The binder, a nanobody, covers a helical surface of prefoldin subunit 3 from Thalassiosirophycidae, where nonpolar side chains lie among glutamines and glutamates.

Target: MMSDPLQSKVAEYSSFITNTLQPKLQLAVNDREETEKEILEYAQLRSKLQLIEAKSDGPADAKPINTLIDISHQTIFCNATISNPRTVYVHTGFGFHVEFTIEEAIAFIDKRIMFLQNDVLKHRVEVAMGIAGDVEKAIELLEEFKEADED

Starting binder: QVQLQQSGGGLVQAGGSLRLSCAASGRGFSFYTHGWFRQAPGKEREFVGGISSIGGSTTYADSVRGRFTISRDDAKATVYLQMNSLKPEDTAVYYCATNLLLTISGSAEAYLIWGQGTQVTVSS

Folding the sequences together gives this model.
């Protein structure tokens, strides 16, 4: 009659790891990955703008360029209209449009990437690592409990 | 922490079969999700398939679906990749990997711990 209560406690704690801690880790990892995706999208936009700036020796009547730019990680997108090779027109979230020179747009993107990396991503990495540590500790304690009981 | 030791592999003729093993040392094998990746010369590392921690759900890349089977044996703390109907394009170094997530990821960056790799060569 080894310990229906012990097996029940092992099962309870195992279920806590699987049903509470691991889903919490998944959510934290999803948040981190969302931020990484946003940074990547800004970096890609920055590269496109640098190419346009490098080619801005073109004719003064160059055709406008319309590009949909995601400047928000919450599924809000903006249109960018480049009517002069030296300027862009960005449709922001909340119904506003902002006209930047390409230089101003690059500076805006650099500040946005810095904020996302240093403030948002750093925090989300720390949260995910903390929860992963909690999961590992919980697994280790469960296994130690099972081994001590066998002695 | 968990460490992964791979075994199996080698040279096989097209149409043949191989089984790769990935033995985990450490505690808590049943809580880990495992993935298999491969890297052919001059190519990027590619997801092959994975097996979840709970329920043993599996997912496979389209290129191997129906030919490869992933299984786990929690008592032996081992994950297997059974490869059937092998083709020369399956030639690669195969890696097992693990993480603490409940879902299988096709992204190599999602995996914390990696095995040392096993060469599989399929001759025509």
């Amino acid at each position: 009659m080894m310990s229906d209560p012990l097996q029940s406690k092992v099962a309870e704690y195992s279920s806590f790891i699987t049903n509470t801690l691991q889903p919490k880790l998944q959510l934290a990892v999803n948040d981190r990955e969302e931020t990484e995706k946003e940074i990547l999208e800004y970096a890609q936009l920055r590269s496109k703008l640098q190419l346009i700036e490098a080619k801005s020796d073109g004719p003064a009547d160059a055709k406008p360029i319309n590009t949909l730019i995601d400047i928000s990680h919450q599924t809000i997108f903006c249109n960018a209209t480049i009517s002069n090779p030296r300027t862009v027109y960005v449709h922001t979230g909340f119904g506003f449009h902002v006209e930047f020179t390409i230089e101003e747009a690059i500076a805006f993107i650099d500040k946005r990437i810095m904020f996302l990396q240093n403030d948002v991503l750093k925090h989300r990495v720390e949260v995910a690592m903390g929860i992963a540590g909690d999961v590992e500790k919980a697994i280790e304690l469960l296994e130690e409990f099972k081994e001590a009981d066998e002695d | 922490q968990v460490q992964l030791q791979q075994s199996g592999g080698g040279l096989v003729q097209a149409g043949g079969s191989l089984r790769l093993s990935c033995a985990a040392s450490g505690r808590g094998f049943s809580f880990y999700t495992h993935g298999w990746f491969r890297q052919a010369p001059g190519k990027e590392r590619e997801f092959v398939g994975g097996i979840s921690s709970i329920g043993g759900s599996t997912t496979y890349a389209d290129s191997v679906r129906g030919r490869f089977t992933i299984s786990r044996d929690d008592a032996k703390a081992t994950v297997y990749l059974q490869m059937n109907s092998l083709k020369p394009e399956d030639t690669a170094v195969y890696y097992c990997a693990t993480n603490l997530l409940l879902t299988i990821s096709g992204s190599a960056e999602a995996y914390l711990i990696w095995g040392q790799g096993t060469q599989v060569t399929v001759s025509s």

All structures here are computed, and outcomes reflect predictions about the interface rather than measured affinities. Numbering is sequential, not by an antibody scheme.

The binder engages mainly through its CDR1 and CDR3 loops. Each step mutates the working design, the best binder so far.

The first step is Gly28→Met + Leu102→Arg. Gly28 grazes target Ile139 and Glu143, while Leu102 rests on target Gln22 and Pro23. Predicted affinity falls sharply, and no reliable binding pose emerges. Added bulk at 28 or charge at 102 could be responsible.

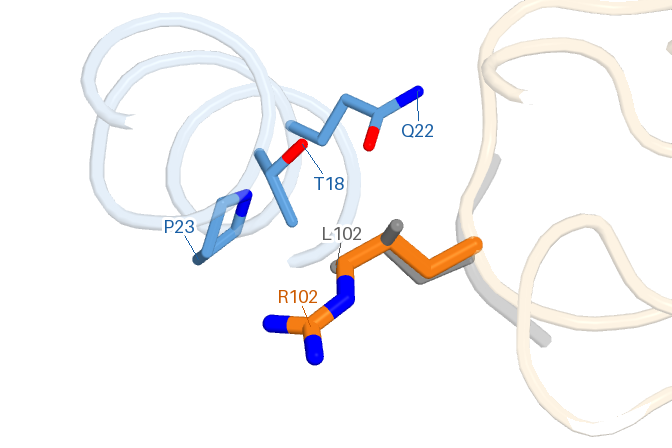
Leu102→Arg near target Gln22 and Pro23, with the old side chain gray, the new orange and target residues blue. Each close-up shows one of several predicted models, with close polar atoms joined by dashes; only those that persist from model to model count as bonds in the text.

Next comes Leu101→Ile + Leu102→Pro + Leu112→Tyr. Leu101 lies against target Leu25, Gln26 and Val29, and Leu102 against Gln22 and Pro23; Leu112 has no steady partner. The set is predicted to be neutral and is not kept. Ile101 retains its partners, Pro102 shifts to target Gln26, and Tyr112 hydrogen-bonds to target Glu136. Gains and losses may cancel.

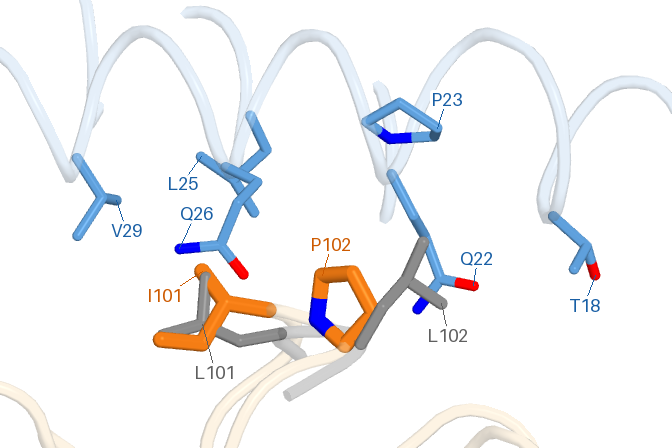
Leu101→Ile + Leu102→Pro beside target Pro23, Leu25, Gln26 and Val29.

Phe31→Ile + Leu100→Asn changes residues whose backbone hydrogen bonds engage target Gln22. Phe31 also contacts target Ser14, Ile17, Ile139 and Leu142, and Leu100 meets target Ala132, Val135 and Glu136. The pair is predicted to be strongly deleterious. Binding geometry becomes uncertain, plausibly because smaller or polar side chains cover this largely hydrophobic patch poorly.

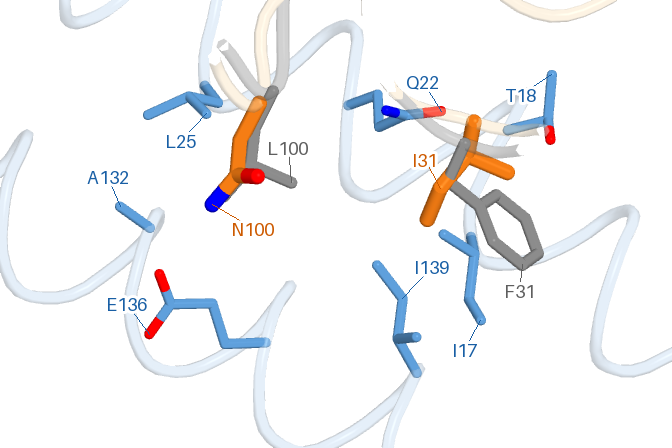
Phe31→Ile + Leu100→Asn, overlaid on the earlier pose, near target Ile17 and Ile139.

Phe31→Ile + Leu100→Tyr + Thr103→Gln alters the same pair, along with a threonine hydrogen-bonded to target Gln26. Predicted affinity falls steeply, leaving no dependable pose. A ring at 100 apparently cannot compensate for losing one at 31, though Gln103 may contribute.

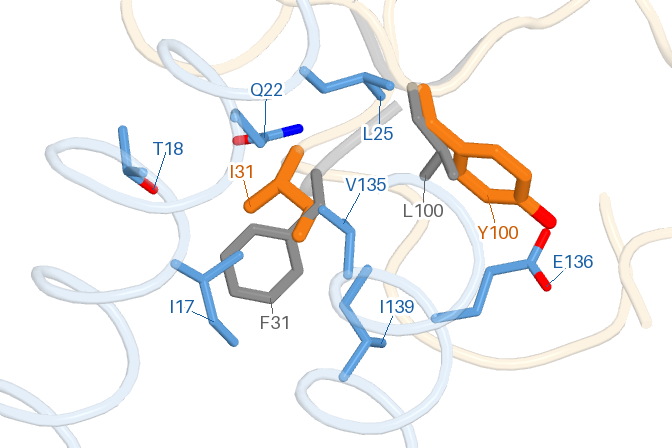
Phe31→Ile + Leu100→Tyr, overlaid on the earlier pose, near target Val135 and Ile139.

In Ile54→Val + Leu102→Ser + Thr103→Ile, the outgoing residues touch target Thr18, Gln22 with Pro23, and Gln26, respectively. Predicted affinity falls. Each replacement only brushes the target, suggesting that shorter side chains at 54 and 102 give up useful packing, while isoleucine lacks threonine's hydrogen-bonding hydroxyl.

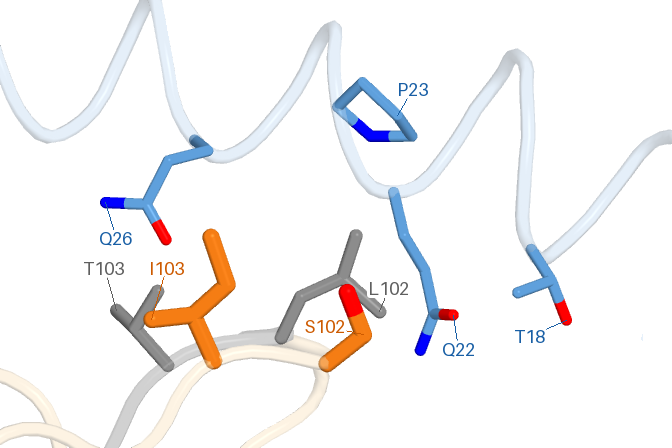
Leu102→Ser + Thr103→Ile beside target Gln22, Pro23 and Gln26.

The starting binder next receives Leu101→Ile + Glu109→Ser. Leu101 sits on target Leu25, Gln26 and Val29, whereas Glu109 makes no lasting contact. Predicted affinity rises greatly, and this becomes the working design. Ile101 keeps the same neighbors, and Ser109 hydrogen-bonds to target Glu36. Binder Leu102 and Thr103 gain backbone hydrogen bonds to target Gln26, and Leu100 reaches target Ile139. Removing a carboxylate near an acidic surface probably relieves repulsion, and β-branched isoleucine may steady the loop, but their shares cannot be separated.

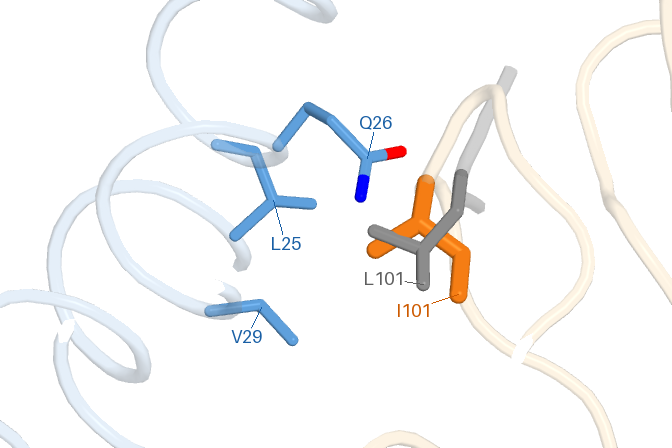
Leu101→Ile against target Leu25, Gln26 and Val29.

Phe31→Leu + Ile54→Leu replaces the ring lying against target Ile17, Gln22, Ile139 and Leu142, and an isoleucine that now skims target Thr18. A large fall in predicted affinity follows, without a trustworthy pose. Since leucine is also hydrophobic, the ring's size and shape may matter.

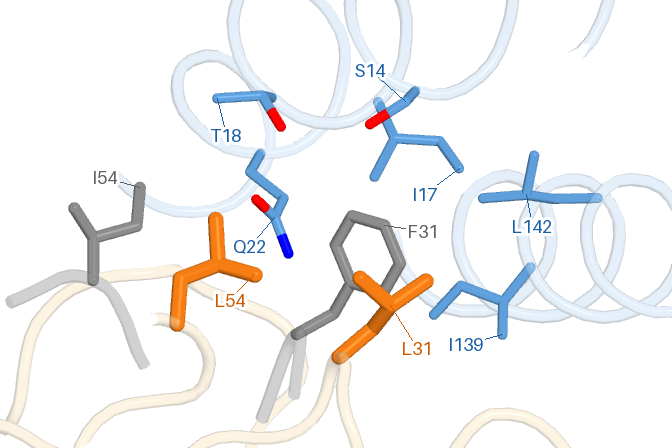
Phe31→Leu + Ile54→Leu near target Ile17, Thr18, Ile139 and Leu142.

With Leu100→Glu + Ile101→Phe, the affected contacts are Leu100's with target Val135, Glu136 and Ile139, and Ile101's with target Leu25, Gln26 and Val29. The step is predicted to be highly deleterious. No convincing complex forms; glutamate would likely bury charge beside target Glu136, and phenylalanine may crowd its site.

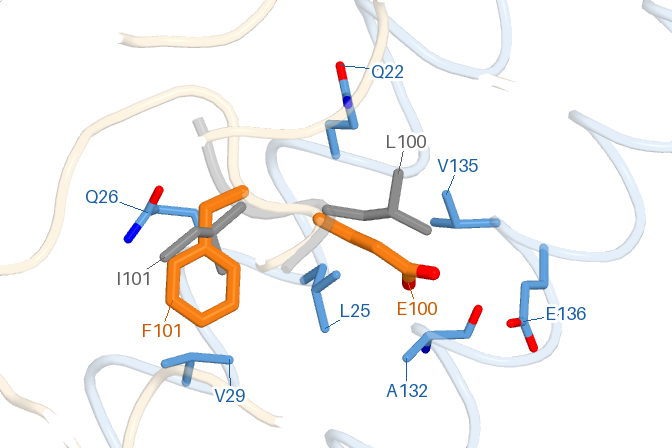
Leu100→Glu + Ile101→Phe near target Leu25, Val29, Val135 and Glu136.

Phe31→Met + Leu100→His + Ala110→Trp changes the residues packed around target Ile139, plus an alanine lightly touching target Val29 and Glu33. Predicted affinity falls far, and the binder's placement is unresolved. Poorer hydrophobic fit or tryptophan's bulk could explain this.

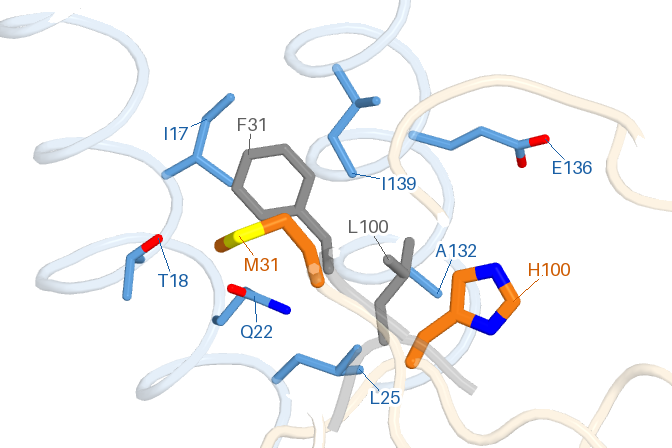
Phe31→Met + Leu100→His, overlaid on the earlier pose, near target Ile17 and Ile139.

The following step is Arg27→His + Gly28→Thr + Ile101→Thr. Arg27 forms salt bridges with target Glu144 and Glu147, Gly28 grazes target Ile139 and Glu143, and Ile101 covers target Leu25, Gln26 and Val29. Together they are predicted to be severely deleterious. Without a credible pose, lost charge pairing and reduced nonpolar cover are only possible explanations.

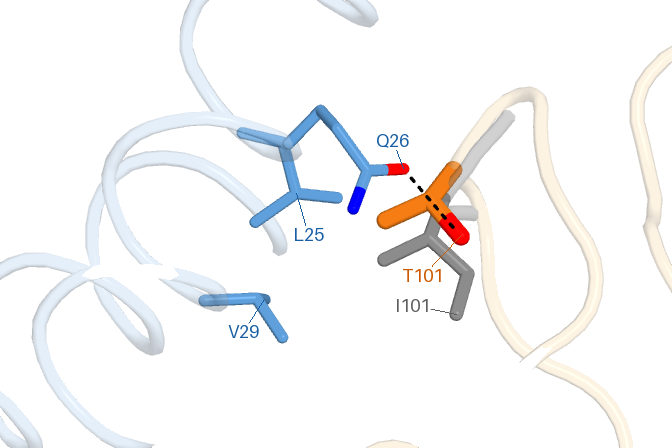
Ile101→Thr beside target Leu25, Gln26 and Val29.

In Gly106→Ser + Ala108→Gly + Leu112→Tyr, the glycine and alanine lack stable contacts, and Leu112 just reaches target Ala132. Predicted affinity rises, and all three mutations enter the working design. Tyr112 spreads over target Ala128, Met129 and Ala132, although Ile101 loses target Gln26 and binder Ser107 loses target Glu33. The ring's packing is the likeliest benefit; Ser106 and Gly108 still lack steady partners but could influence loop shape.

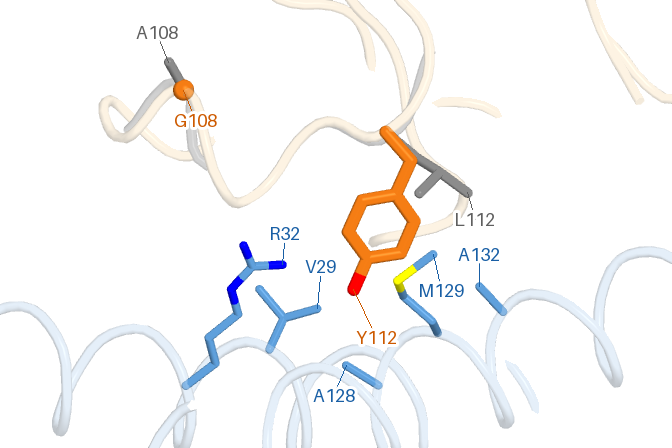
Leu112→Tyr + Ala108→Gly near target Arg32, Ala128, Met129 and Ala132.

Gly55→Asp + Ile101→Leu + Leu102→Pro follows. Gly55 has no regular contact, Ile101 touches target Leu25 and Val29, and Leu102 covers target Gln22 and Pro23 with a backbone hydrogen bond to Gln26. Predicted affinity falls markedly. Leu101 broadens its contacts, but Pro102 keeps only target Gln22, which Phe31 releases, and Arg27 loses its salt bridge to target Glu140. Proline, part of a neutral set earlier, may cost more now that this backbone is hydrogen-bonded, though the other mutations could share the blame.

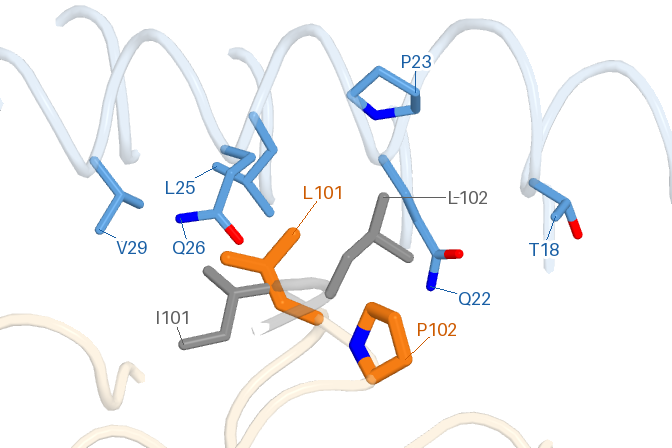
Ile101→Leu + Leu102→Pro near target Gln22, Pro23, Leu25 and Gln26.

Thr103→Leu + Tyr112→Phe exchanges a threonine hydrogen-bonded to target Gln26 and a tyrosine resting on target Ala128, Met129 and Ala132. Predicted affinity holds about level, and the working design stands. Leu103 keeps the backbone bond and leans on Gln26, while Phe112 preserves the ring's contacts. Both hydroxyls therefore seem dispensable here.

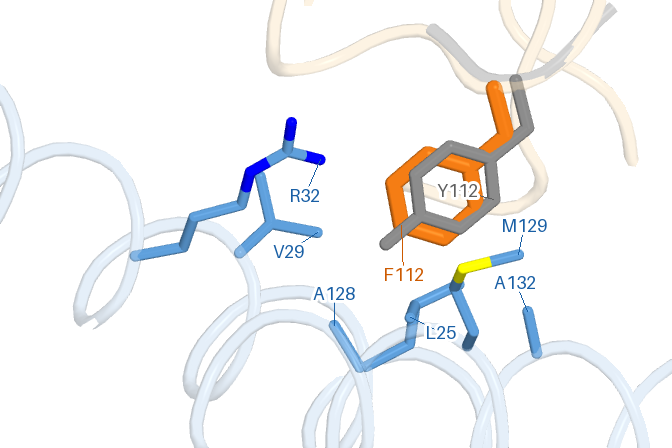
Tyr112→Phe beside target Ala128, Met129 and Ala132.

Arg27→Lys + Ile101→Arg + Leu102→Phe replaces the arginine paired with target Glu140, Glu144 and Glu147, and the aliphatic residues covering target Gln22, Pro23, Leu25 and Val29. The combination is predicted to be strongly deleterious and yields no settled pose. Lysine preserves the charge, so arginine on a nonpolar patch is a likelier, though unproven, cause.

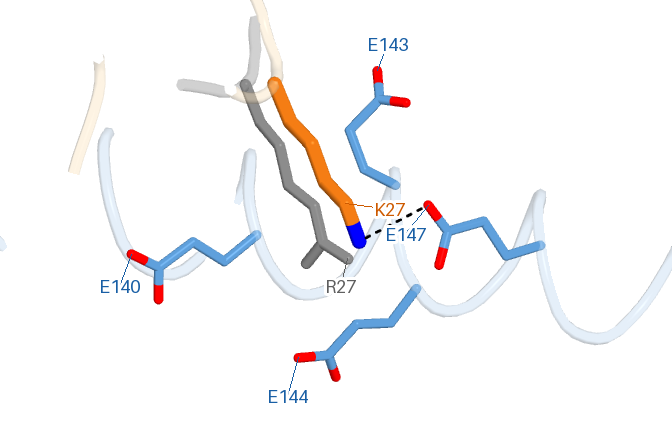
Arg27→Lys near target Glu140, Glu143, Glu144 and Glu147.

In Phe31→Tyr + Ile101→Leu + Tyr112→Leu, the original side chains occupy the target patches around Leu142, Val29 and Met129, respectively. Predicted affinity falls sharply. Tyr31 hydrogen-bonds to target Ser14 but leaves Leu142, and Leu112 merely skims target Ala132. Leu101 touches target Gln26, but binder residues 102 and 103 lose their backbone bonds to it. The new hydrogen bond apparently cannot repay these losses.

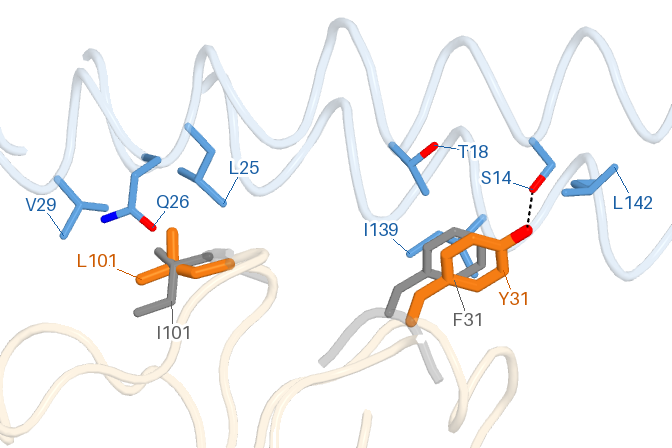
Phe31→Tyr + Ile101→Leu near target Ser14, Leu25, Ile139 and Leu142.

The best design overall carries Leu101→Ile + Gly106→Ser + Ala108→Gly + Glu109→Ser + Leu112→Tyr, with a confidently modelled interface and predicted affinity far above the start.

Final binder: QVQLQQSGGGLVQAGGSLRLSCAASGRGFSFYTHGWFRQAPGKEREFVGGISSIGGSTTYADSVRGRFTISRDDAKATVYLQMNSLKPEDTAVYYCATNLILTISSSGSAYYIWGQGTQVTVSS

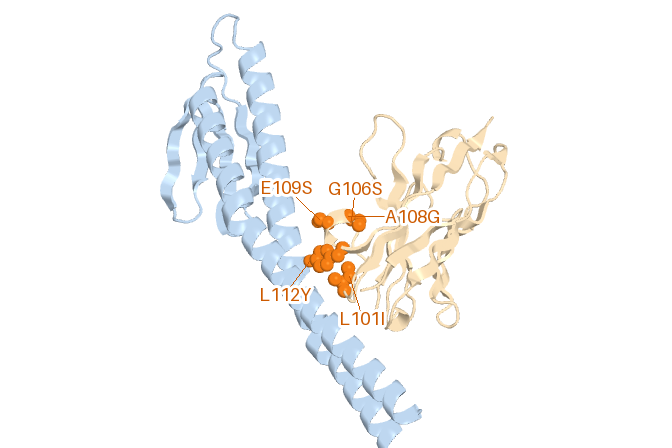
The final complex, with the target pale blue, the binder pale orange and mutated side chains as orange spheres.

The predictions favor a hydrophobic center on the binder: Phe31 against target Ile17, Ile139 and Leu142, Leu100 against target Val135 and Ile139, and Ile101 against target Leu25 and Val29. Alongside, they favor leucine at 102 and backbone hydrogen bonds from 102 and 103 to target Gln26. At the edges, they favor Arg27 facing the target's glutamates, a small uncharged polar residue at 109 near target Glu36, and tyrosine or phenylalanine at 112 over target Ala128, Met129 and Ala132. Although mutations were only tested in groups, the predictions argue against replacing Phe31, putting polar, charged or bulkier side chains at binder positions 100 to 102, and setting acidic residues beside the target's glutamates.